Designing a minibinder against a gamma-butyrobetaine hydroxylase-like domain

The target was a bacterial gamma-butyrobetaine hydroxylase-like N-terminal domain-containing protein, possibly just one domain of it. Its binding site comprised a strand near the N-terminus, a second strand later in the chain, and adjoining loops.

Target sequence: MEYHVPKLITRNSQSELKIIWNDGKECLYSLRELRALCMCALCRHEITGERLVKIENIPEDINLTNIEIVGNYALSFTWTDNHSTGIYSYDYLRSLCKVSK

Starting binder, 94 residues: GLLIGIIIGENGYDLLSDELKKLYKKAKKKSFKKFKKDRKLQRALKYAMLRQEKEKNGNSYDIEIELIAEKDDPDDDNEKNFRLTFKIKIYEKQ

The predicted pose of the binder on its target:
């Protein structure tokens, strides 16, 4: 198993986040999709796994107001809808990498 | 609007200017305790990052640099394995 750690985390456009990883891969993430994929207890039922947040209810212009590094394994995001309880592990973020343009 | 960029120094060393690389190497020769006391070096790191970002973004933006130093072991002030992170906030001027 490779350790995945980011080199650079930055906004790629008004709706996208870019992470350049230690192995040189560049991953683009839709901010709206990232918000929808939050794994915290407010967004996903801990017992049933049901998603409590639907992407259609997330504003198309959702954005980040802050990013914090958590330990050496994760990022915490604060969003313009004031949601701040999501911790996204580097492994999770890497698994969500769909597009590198 | 607000743009946020984060460069994790150890991982993103190759993204640093030559000036920043020299200062980063000087910082990493110190223990965490000695680095935290070296305010001149901390200021030099922040100003060098600001220069790098102004060169990339020009004068149309206000840029704030936050330098964050964190220990891997919170109980060891002499630890040399500490992380330097540059948090870059870029604001459009009115």
């Amino acid at each position: 198993m490779e350790y995945h750690v980011p080199k650079l985390i930055t906004r790629n456009s008004q709706s996208e986040l870019k992470i350049i990883w230690n192995d040189g891969k560049e991953c683009l993430y839709s901010l709206r999709e990232l918000r929808a994929l939050c794994m915290c207890a407010l967004c996903r039922h801990e017992i049933t796994g049901e998603r409590l947040v639907k992407i259609e209810n997330i504003p198309e212009d959702i954005n980040l107001t802050n990013i914090e590094i958590v330990g050496n394994y994760a990022l915490s995001f604060t969003w313009t809808d004031n949601h701040s309880t999501g911790i996204y592990s580097y492994d999770y973020l890497r698994s969500l990498c769909k597009v590198s343009k | 609007g607000l743009l946020i960029g984060i460069i994790i120094g150890e991982n993103g060393y190759d993204l640093l200017s030559d000036e920043l690389k020299k200062l980063y190497k000087k910082a990493k020769k110190k223990s965490f305790k000695k680095f935290k006391k070296d305010r001149k070096l901390q200021r030099a790191l922040k100003y060098a990052m600001l220069r790098q970002e102004k060169e990339k973004n020009g004068n149309s933006y206000d840029i704030e640099i936050e330098l964050i130093a964190e220990k891997d072991d919170p109980d060891d002030d002499n630890e040399k394995n500490f992380r330097l992170t540059f948090k870059i906030k870029i604001y459009e001027k009115q």

All structures and outcomes here were computationally predicted, and none was tested by experiment.

At the start, the binder's first strand paired with the target's N-terminal strand through backbone hydrogen bonds, binder I6 to target I9 and binder I8 to target K7. From the binder's third strand, K87 reached target N66, I67 and E68. Each variant was made from the best design so far, called the reference, and compared with it.

1. The first variant combined the replacements K30L, Y61E and D75E, all in binder loops with no steady target contact. With these changes, the design likely ranked above the starting one as a binder. The new side chains made no lasting contact either, so the interface did not explain the gain, and no single replacement could take the credit. All three were carried forward.

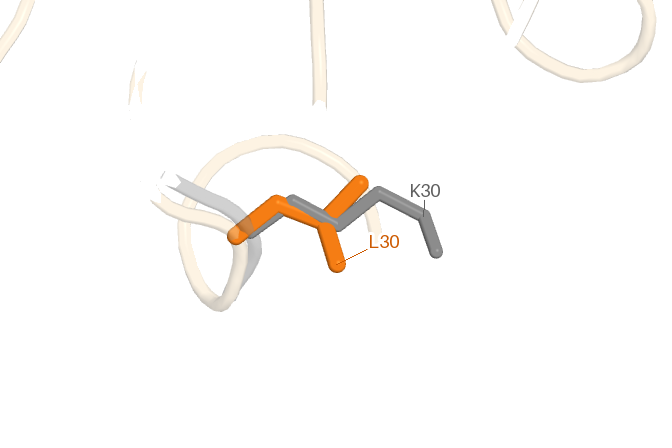
K30L, with no target residue near enough to draw; close-ups show the old side chain in gray, the new one in orange and target residues in blue. These views use one predicted model apiece and draw its polar contacts as dashes; some don't hold up in repeat predictions, and the text doesn't count them.

2. Y24R put a charged side chain in place of an aromatic one in the binder's first helix, where the tyrosine had no regular contact with the target. It was likely a large setback. The variant could not be placed on the target with confidence. An indirect effect through the binder's own structure was possible, but the contacts offered no explanation.

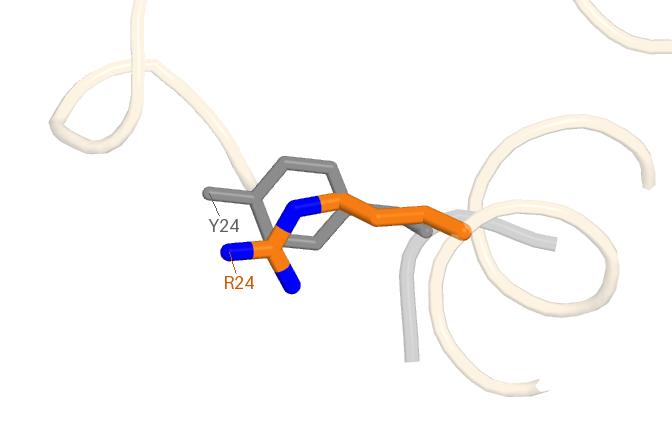
Y24R, with no target residue close enough to appear.

3. I7A shortened a first-strand residue that rested against target L8, while L15F enlarged a loop residue that grazed target K7 and L8. The binder carrying both was predicted to underperform the reference by a wide margin. No reliable binding arrangement emerged. Alanine offers less hydrophobic surface than isoleucine and favors strands less, which may have mattered, although the phenylalanine could also have been responsible.

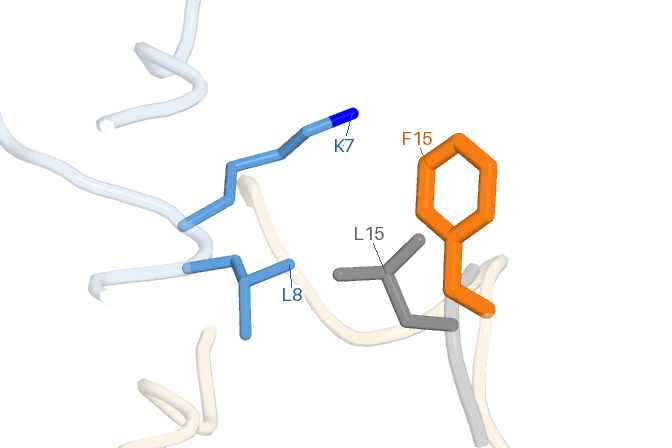
L15F, laid onto the reference pose, beside target K7 and L8.

4. Binder I4, in the first strand, shared a backbone hydrogen bond with target R11 and lay against target N66 and I67. I4V trimmed it, and L15I reshaped the loop residue at the edge of target K7 and L8. The predicted verdict on binding was a probable impairment. The variant's position was uncertain. Both replacements preserved hydrophobic character, suggesting that size or shape mattered at one or both sites.

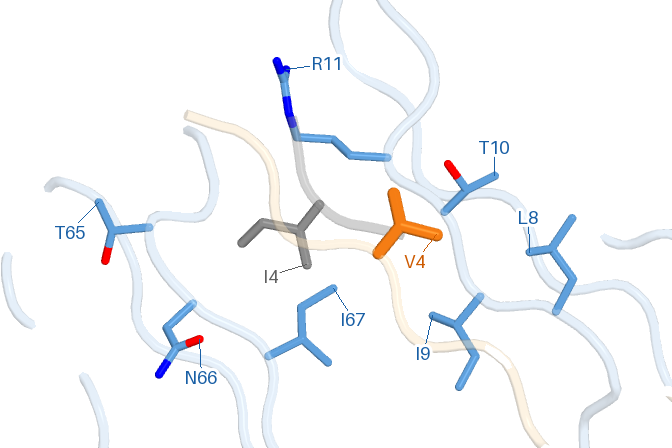
I4V, laid onto the reference pose, near target R11, N66 and I67.

5. L2E added a charge at a binder loop residue that had a backbone hydrogen bond to target R11, and L15Y placed a ring where leucine brushed target K7 and L8. Once these were made, the modelled interaction was undermined. No dependable complex was obtained. Every variant altering binder L15 had fared worse, but each carried another replacement, so a need for leucine remained unproven.

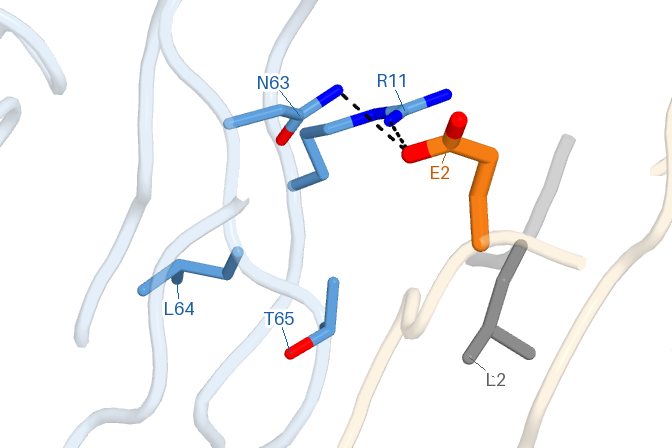
L2E with target R11, N63, L64 and T65.

6. This variant combined I7S, N11D and R83K. Binder I7 had leaned on target L8; N11, in a binder loop, had touched target V5 and K7 and hydrogen-bonded to the backbone of P6; and R83, in the binder's third strand, had skimmed target G71 and N72. The computed effect on binding was a reduction. The new contacts could not be assigned reliably. Lost hydrophobic packing at position 7 or the loss of asparagine's hydrogen-bond donor might each have contributed.

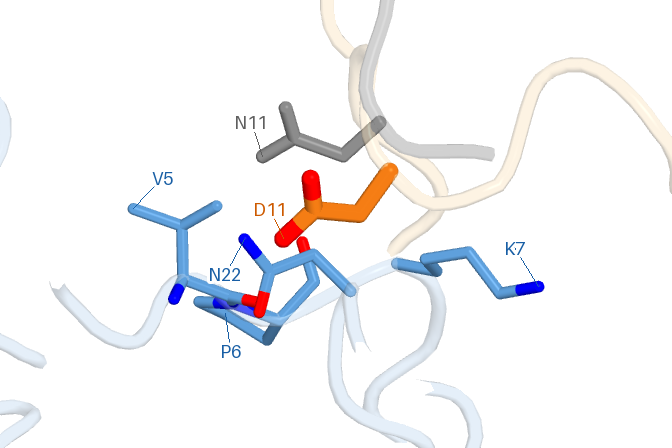
N11D, laid onto the reference pose, among target V5, P6, K7 and N22.

7. I6Q changed a first-strand residue that paired with the backbone of target I9 and nestled against target I9 and I67. With glutamine there, the design likely ranked below the reference as a binder. It found no well-defined position on the target. This lone replacement suggested that a polar amide was a poor substitute for a branched, strand-favoring hydrocarbon beside the target's isoleucines.

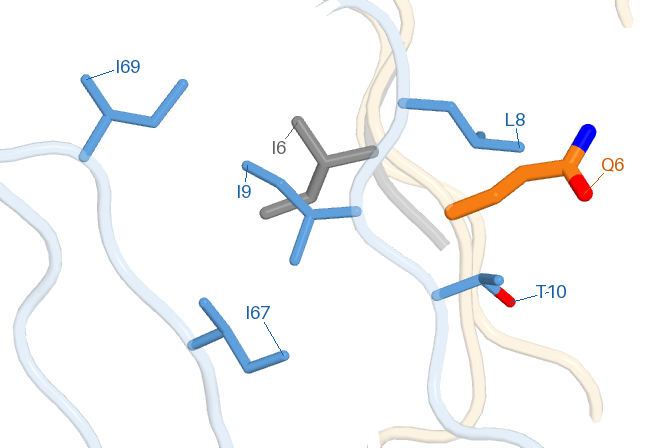
I6Q, laid onto the reference pose, near target I9, I67 and I69.

8. G5E gave a side chain to a first-strand glycine that only just reached target I9 and T10. It came with K46R, in the binder's third helix and without steady target contact. The pair was likely an improvement. Binder E5 now lay against target T10 and hydrogen-bonded to it, while R46 stayed out of the interface. The added contact and a less flexible strand offered a plausible reason, though G5E was not tested alone. Both replacements entered the reference.

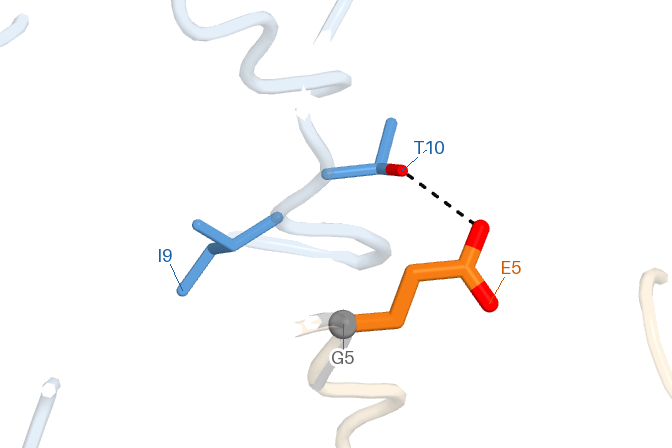
G5E beside target I9 and T10.

9. I4Y introduced an aromatic ring into the first strand, where isoleucine had rested on target N66 and I67. This binder was predicted to outperform the reference by a large margin. Its pose shifted, and Y4 settled against target T10 and N12. Binder L3 gave up its packing against target R11 for a backbone hydrogen bond with S13. Binder E5 left target T10 for R11, pairing with its backbone, packing against it and forming a salt bridge. The broad ring probably favored a new alignment of the strands, with pairing that reached farther along the target. Y4 was carried forward.

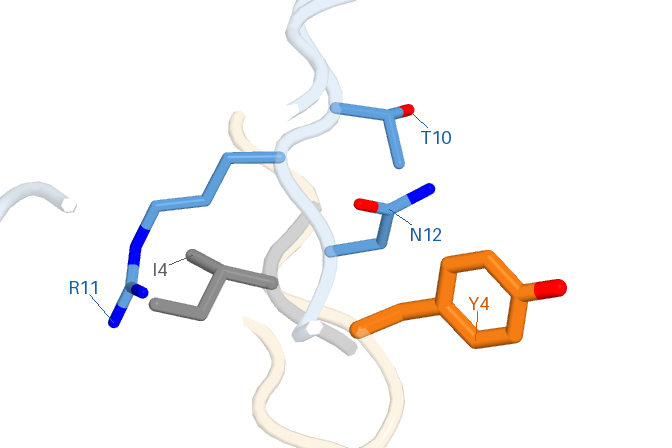
I4Y, with the old binder laid onto the new pose, beside target T10, R11 and N12.

10. L2E and I8K each exchanged a hydrophobic residue for a charged one. Binder L2 had lightly touched target R11 and S13, and I8, in the first strand, had pressed against target L8. The prediction was a probable, severe impairment of binding. No convincing placement was found. Lysine may have been ill suited to the target's leucine, but its effect could not be separated from that of L2E.

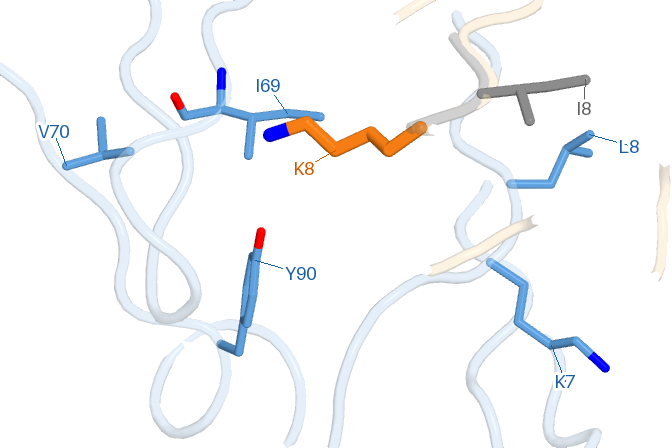
I8K, laid onto the reference pose, near target K7, L8 and I69.

11. E5W put a bulky ring in place of the glutamate that held target R11 through backbone pairing, packing and a salt bridge. Once it was made, the predicted interaction was greatly weakened. Binder W5 made a backbone hydrogen bond to target T10 and lay against L64 and I67, and binder K87 gained a salt bridge to target E68. However, binder L3 moved its hydrogen bond from target S13 to R11, and Y4 lost its packing on target T10 and N12. The new contacts apparently could not repay the loss of the charge pair and strand alignment.

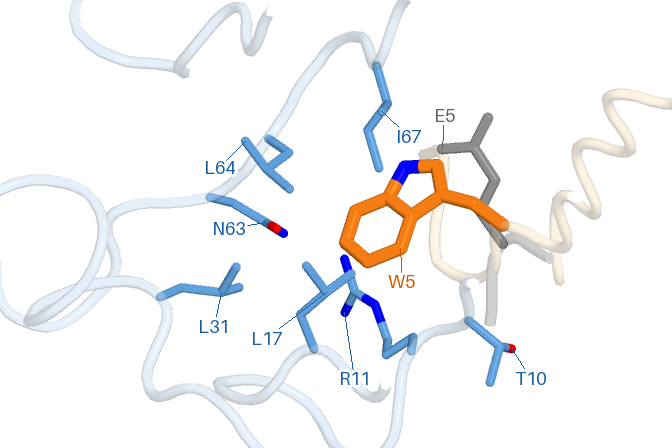
E5W with target T10, R11, L64 and I67.

12. L2E was next paired with Y4I, restoring the original residue at position 4. Binder L2 had been at the fringe of target R11 and S13, and Y4 had covered target T10 and N12. The expected effect on binding was a large reduction. Binder E2 packed against target S13 and hydrogen-bonded to it, but I4 only grazed target T10 and R11. Given variant 9, losing the tyrosine was the likelier cause.

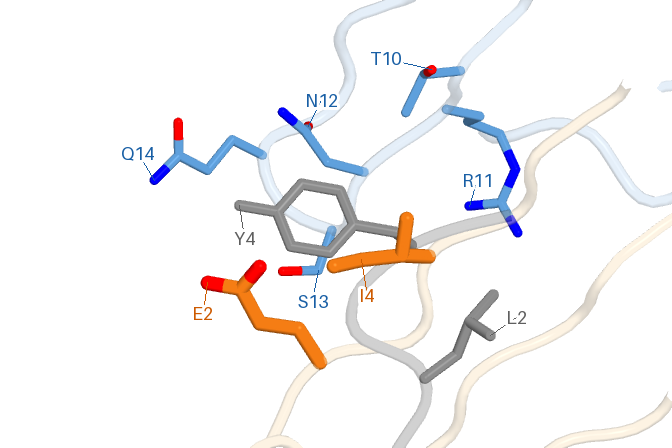
Y4I and L2E along target T10 through Q14.

13. R46K and E53L altered the binder's third helix, where neither original residue consistently met the target. With these replacements, the design likely ranked alongside the reference as a binder. The new residues also stayed out of the interface, and the reference was kept. That lysine could return without evident cost supported G5E as the useful part of variant 8.

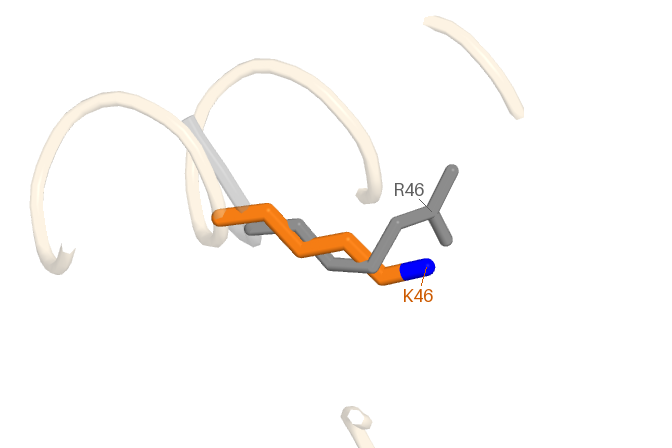
R46K, with no target residue within drawing range.

14. L2Y, Y4H and R83Q were made together. Binder Y4 had rested on target T10 and N12, whereas L2 had only brushed target R11 and S13, and R83 target G71. The combination was likely a major setback. The pose shifted, leaving binder Y2 and H4 with glancing contacts and Q83 with none that lasted. Backbone pairing to target S13 and R11 was lost, despite gains at target K7 and E68. Histidine's smaller ring may have been unable to stand in for tyrosine, though the other replacements clouded that reading.

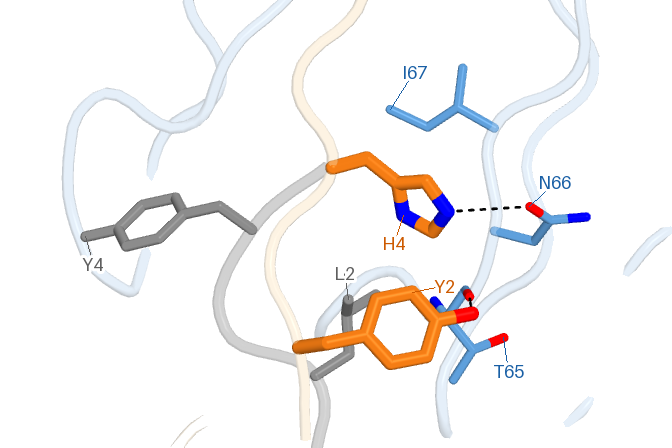
Y4H and L2Y, with the old binder laid onto the new pose, near target T65, N66 and I67.

15. I7N changed the binder residue that now paired with the backbone of target I9 and leaned on I67, while E70D shortened a second-strand residue that scarcely reached target I69. This binder was predicted to fall far short of the reference. Its position on the target was unresolved. Asparagine is polar and a poor strand former, and a need for a sizeable hydrophobic residue would also fit the variants containing I7A and I7S, although none isolated position 7.

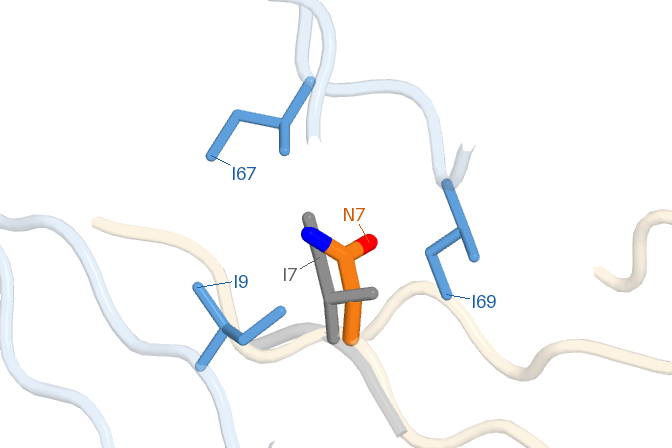
I7N, laid onto the reference pose, beside target I9, I67 and I69.

16. Y24R was tried again on the current reference, in which this helical tyrosine still had no steady target contact. The predicted verdict was a probable wash. Arginine did not engage the target either and was not retained. The contrast with variant 2 showed that a replacement's outcome can depend on its background; perhaps the realigned interface better tolerated a change elsewhere.

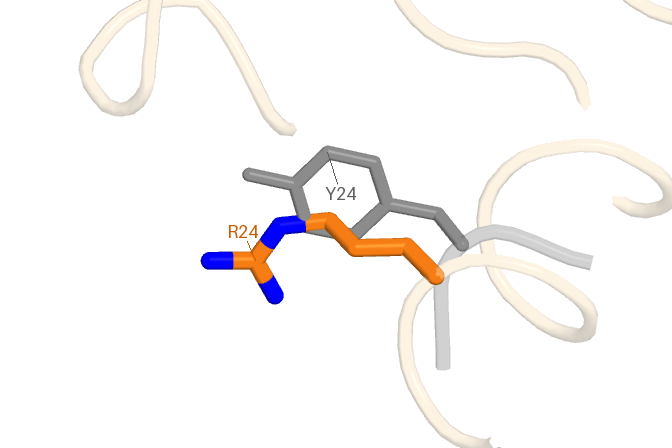
Y24R, with no target residue near enough to show.

17. This variant combined Y4I, I6V and R46Y. Binder Y4 had lain against target T10 and N12, I6 had touched target L8, and R46 had no lasting partner on the target. Once these were made, the modelled interaction was badly undermined. The pose shifted toward the starting arrangement: binder I4 met target T65, N66 and I67, and V6 paired with target I9 and packed against I9 and I67. Binder Y46 remained uninvolved. The backbone bonds to target S13 and R11 disappeared, again suggesting that tyrosine had sustained the favored alignment.

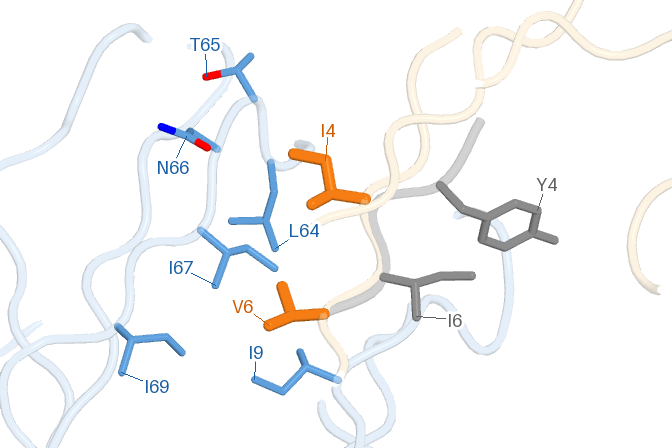
Y4I and I6V, with the old binder laid onto the new pose, near target I9, T65, N66 and I67.

The best design overall was variant 9, carrying I4Y, G5E, K30L, K46R, Y61E and D75E. It was predicted to bind far better than the start, and its interface was modelled with confidence.

Final sequence: GLLYEIIIGENGYDLLSDELKKLYKKAKKLSFKKFKKDRKLQRALRYAMLRQEKEKNGNSEDIEIELIAEKDDPEDDNEKNFRLTFKIKIYEKQ

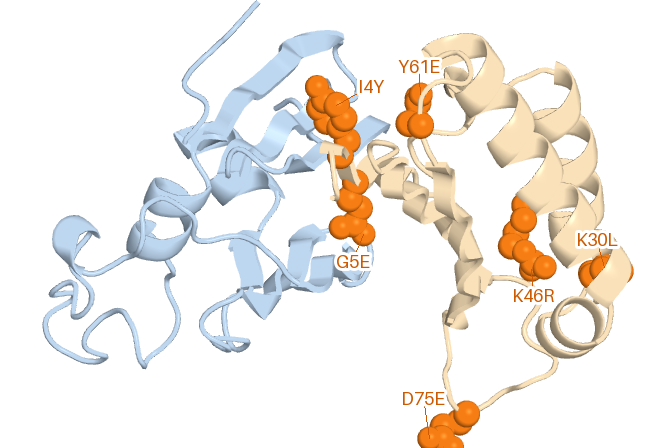
The whole final complex, with the target in pale blue, the binder in pale orange and side chains that differ from the start as orange spheres.

Taken together, the predictions favored a binder strand paired along the target's N-terminal strand, with binder L3, E5 and I7 bonded to the backbones of target S13, R11 and I9, respectively. The clearest side-chain preferences were tyrosine at binder position 4, lying over target T10 and N12, and glutamate at position 5, complementing target R11. Hydrophobic, strand-forming residues appeared best at positions 6 to 8, with binder I6 and I8 against target L8 and binder I7 against target I67, though much of that evidence came from combined replacements.

Around this strand, the favored design kept binder L15 against target K7 and L8, and polar side chains for hydrogen bonding: binder N11 to target N72, and binder K87 to target N66 and the backbone of I67. The predictions argued against smaller residues at position 4, tryptophan at position 5, and polar or charged residues at positions 6 to 8. They also disfavored gaining new contacts at the expense of the strand alignment.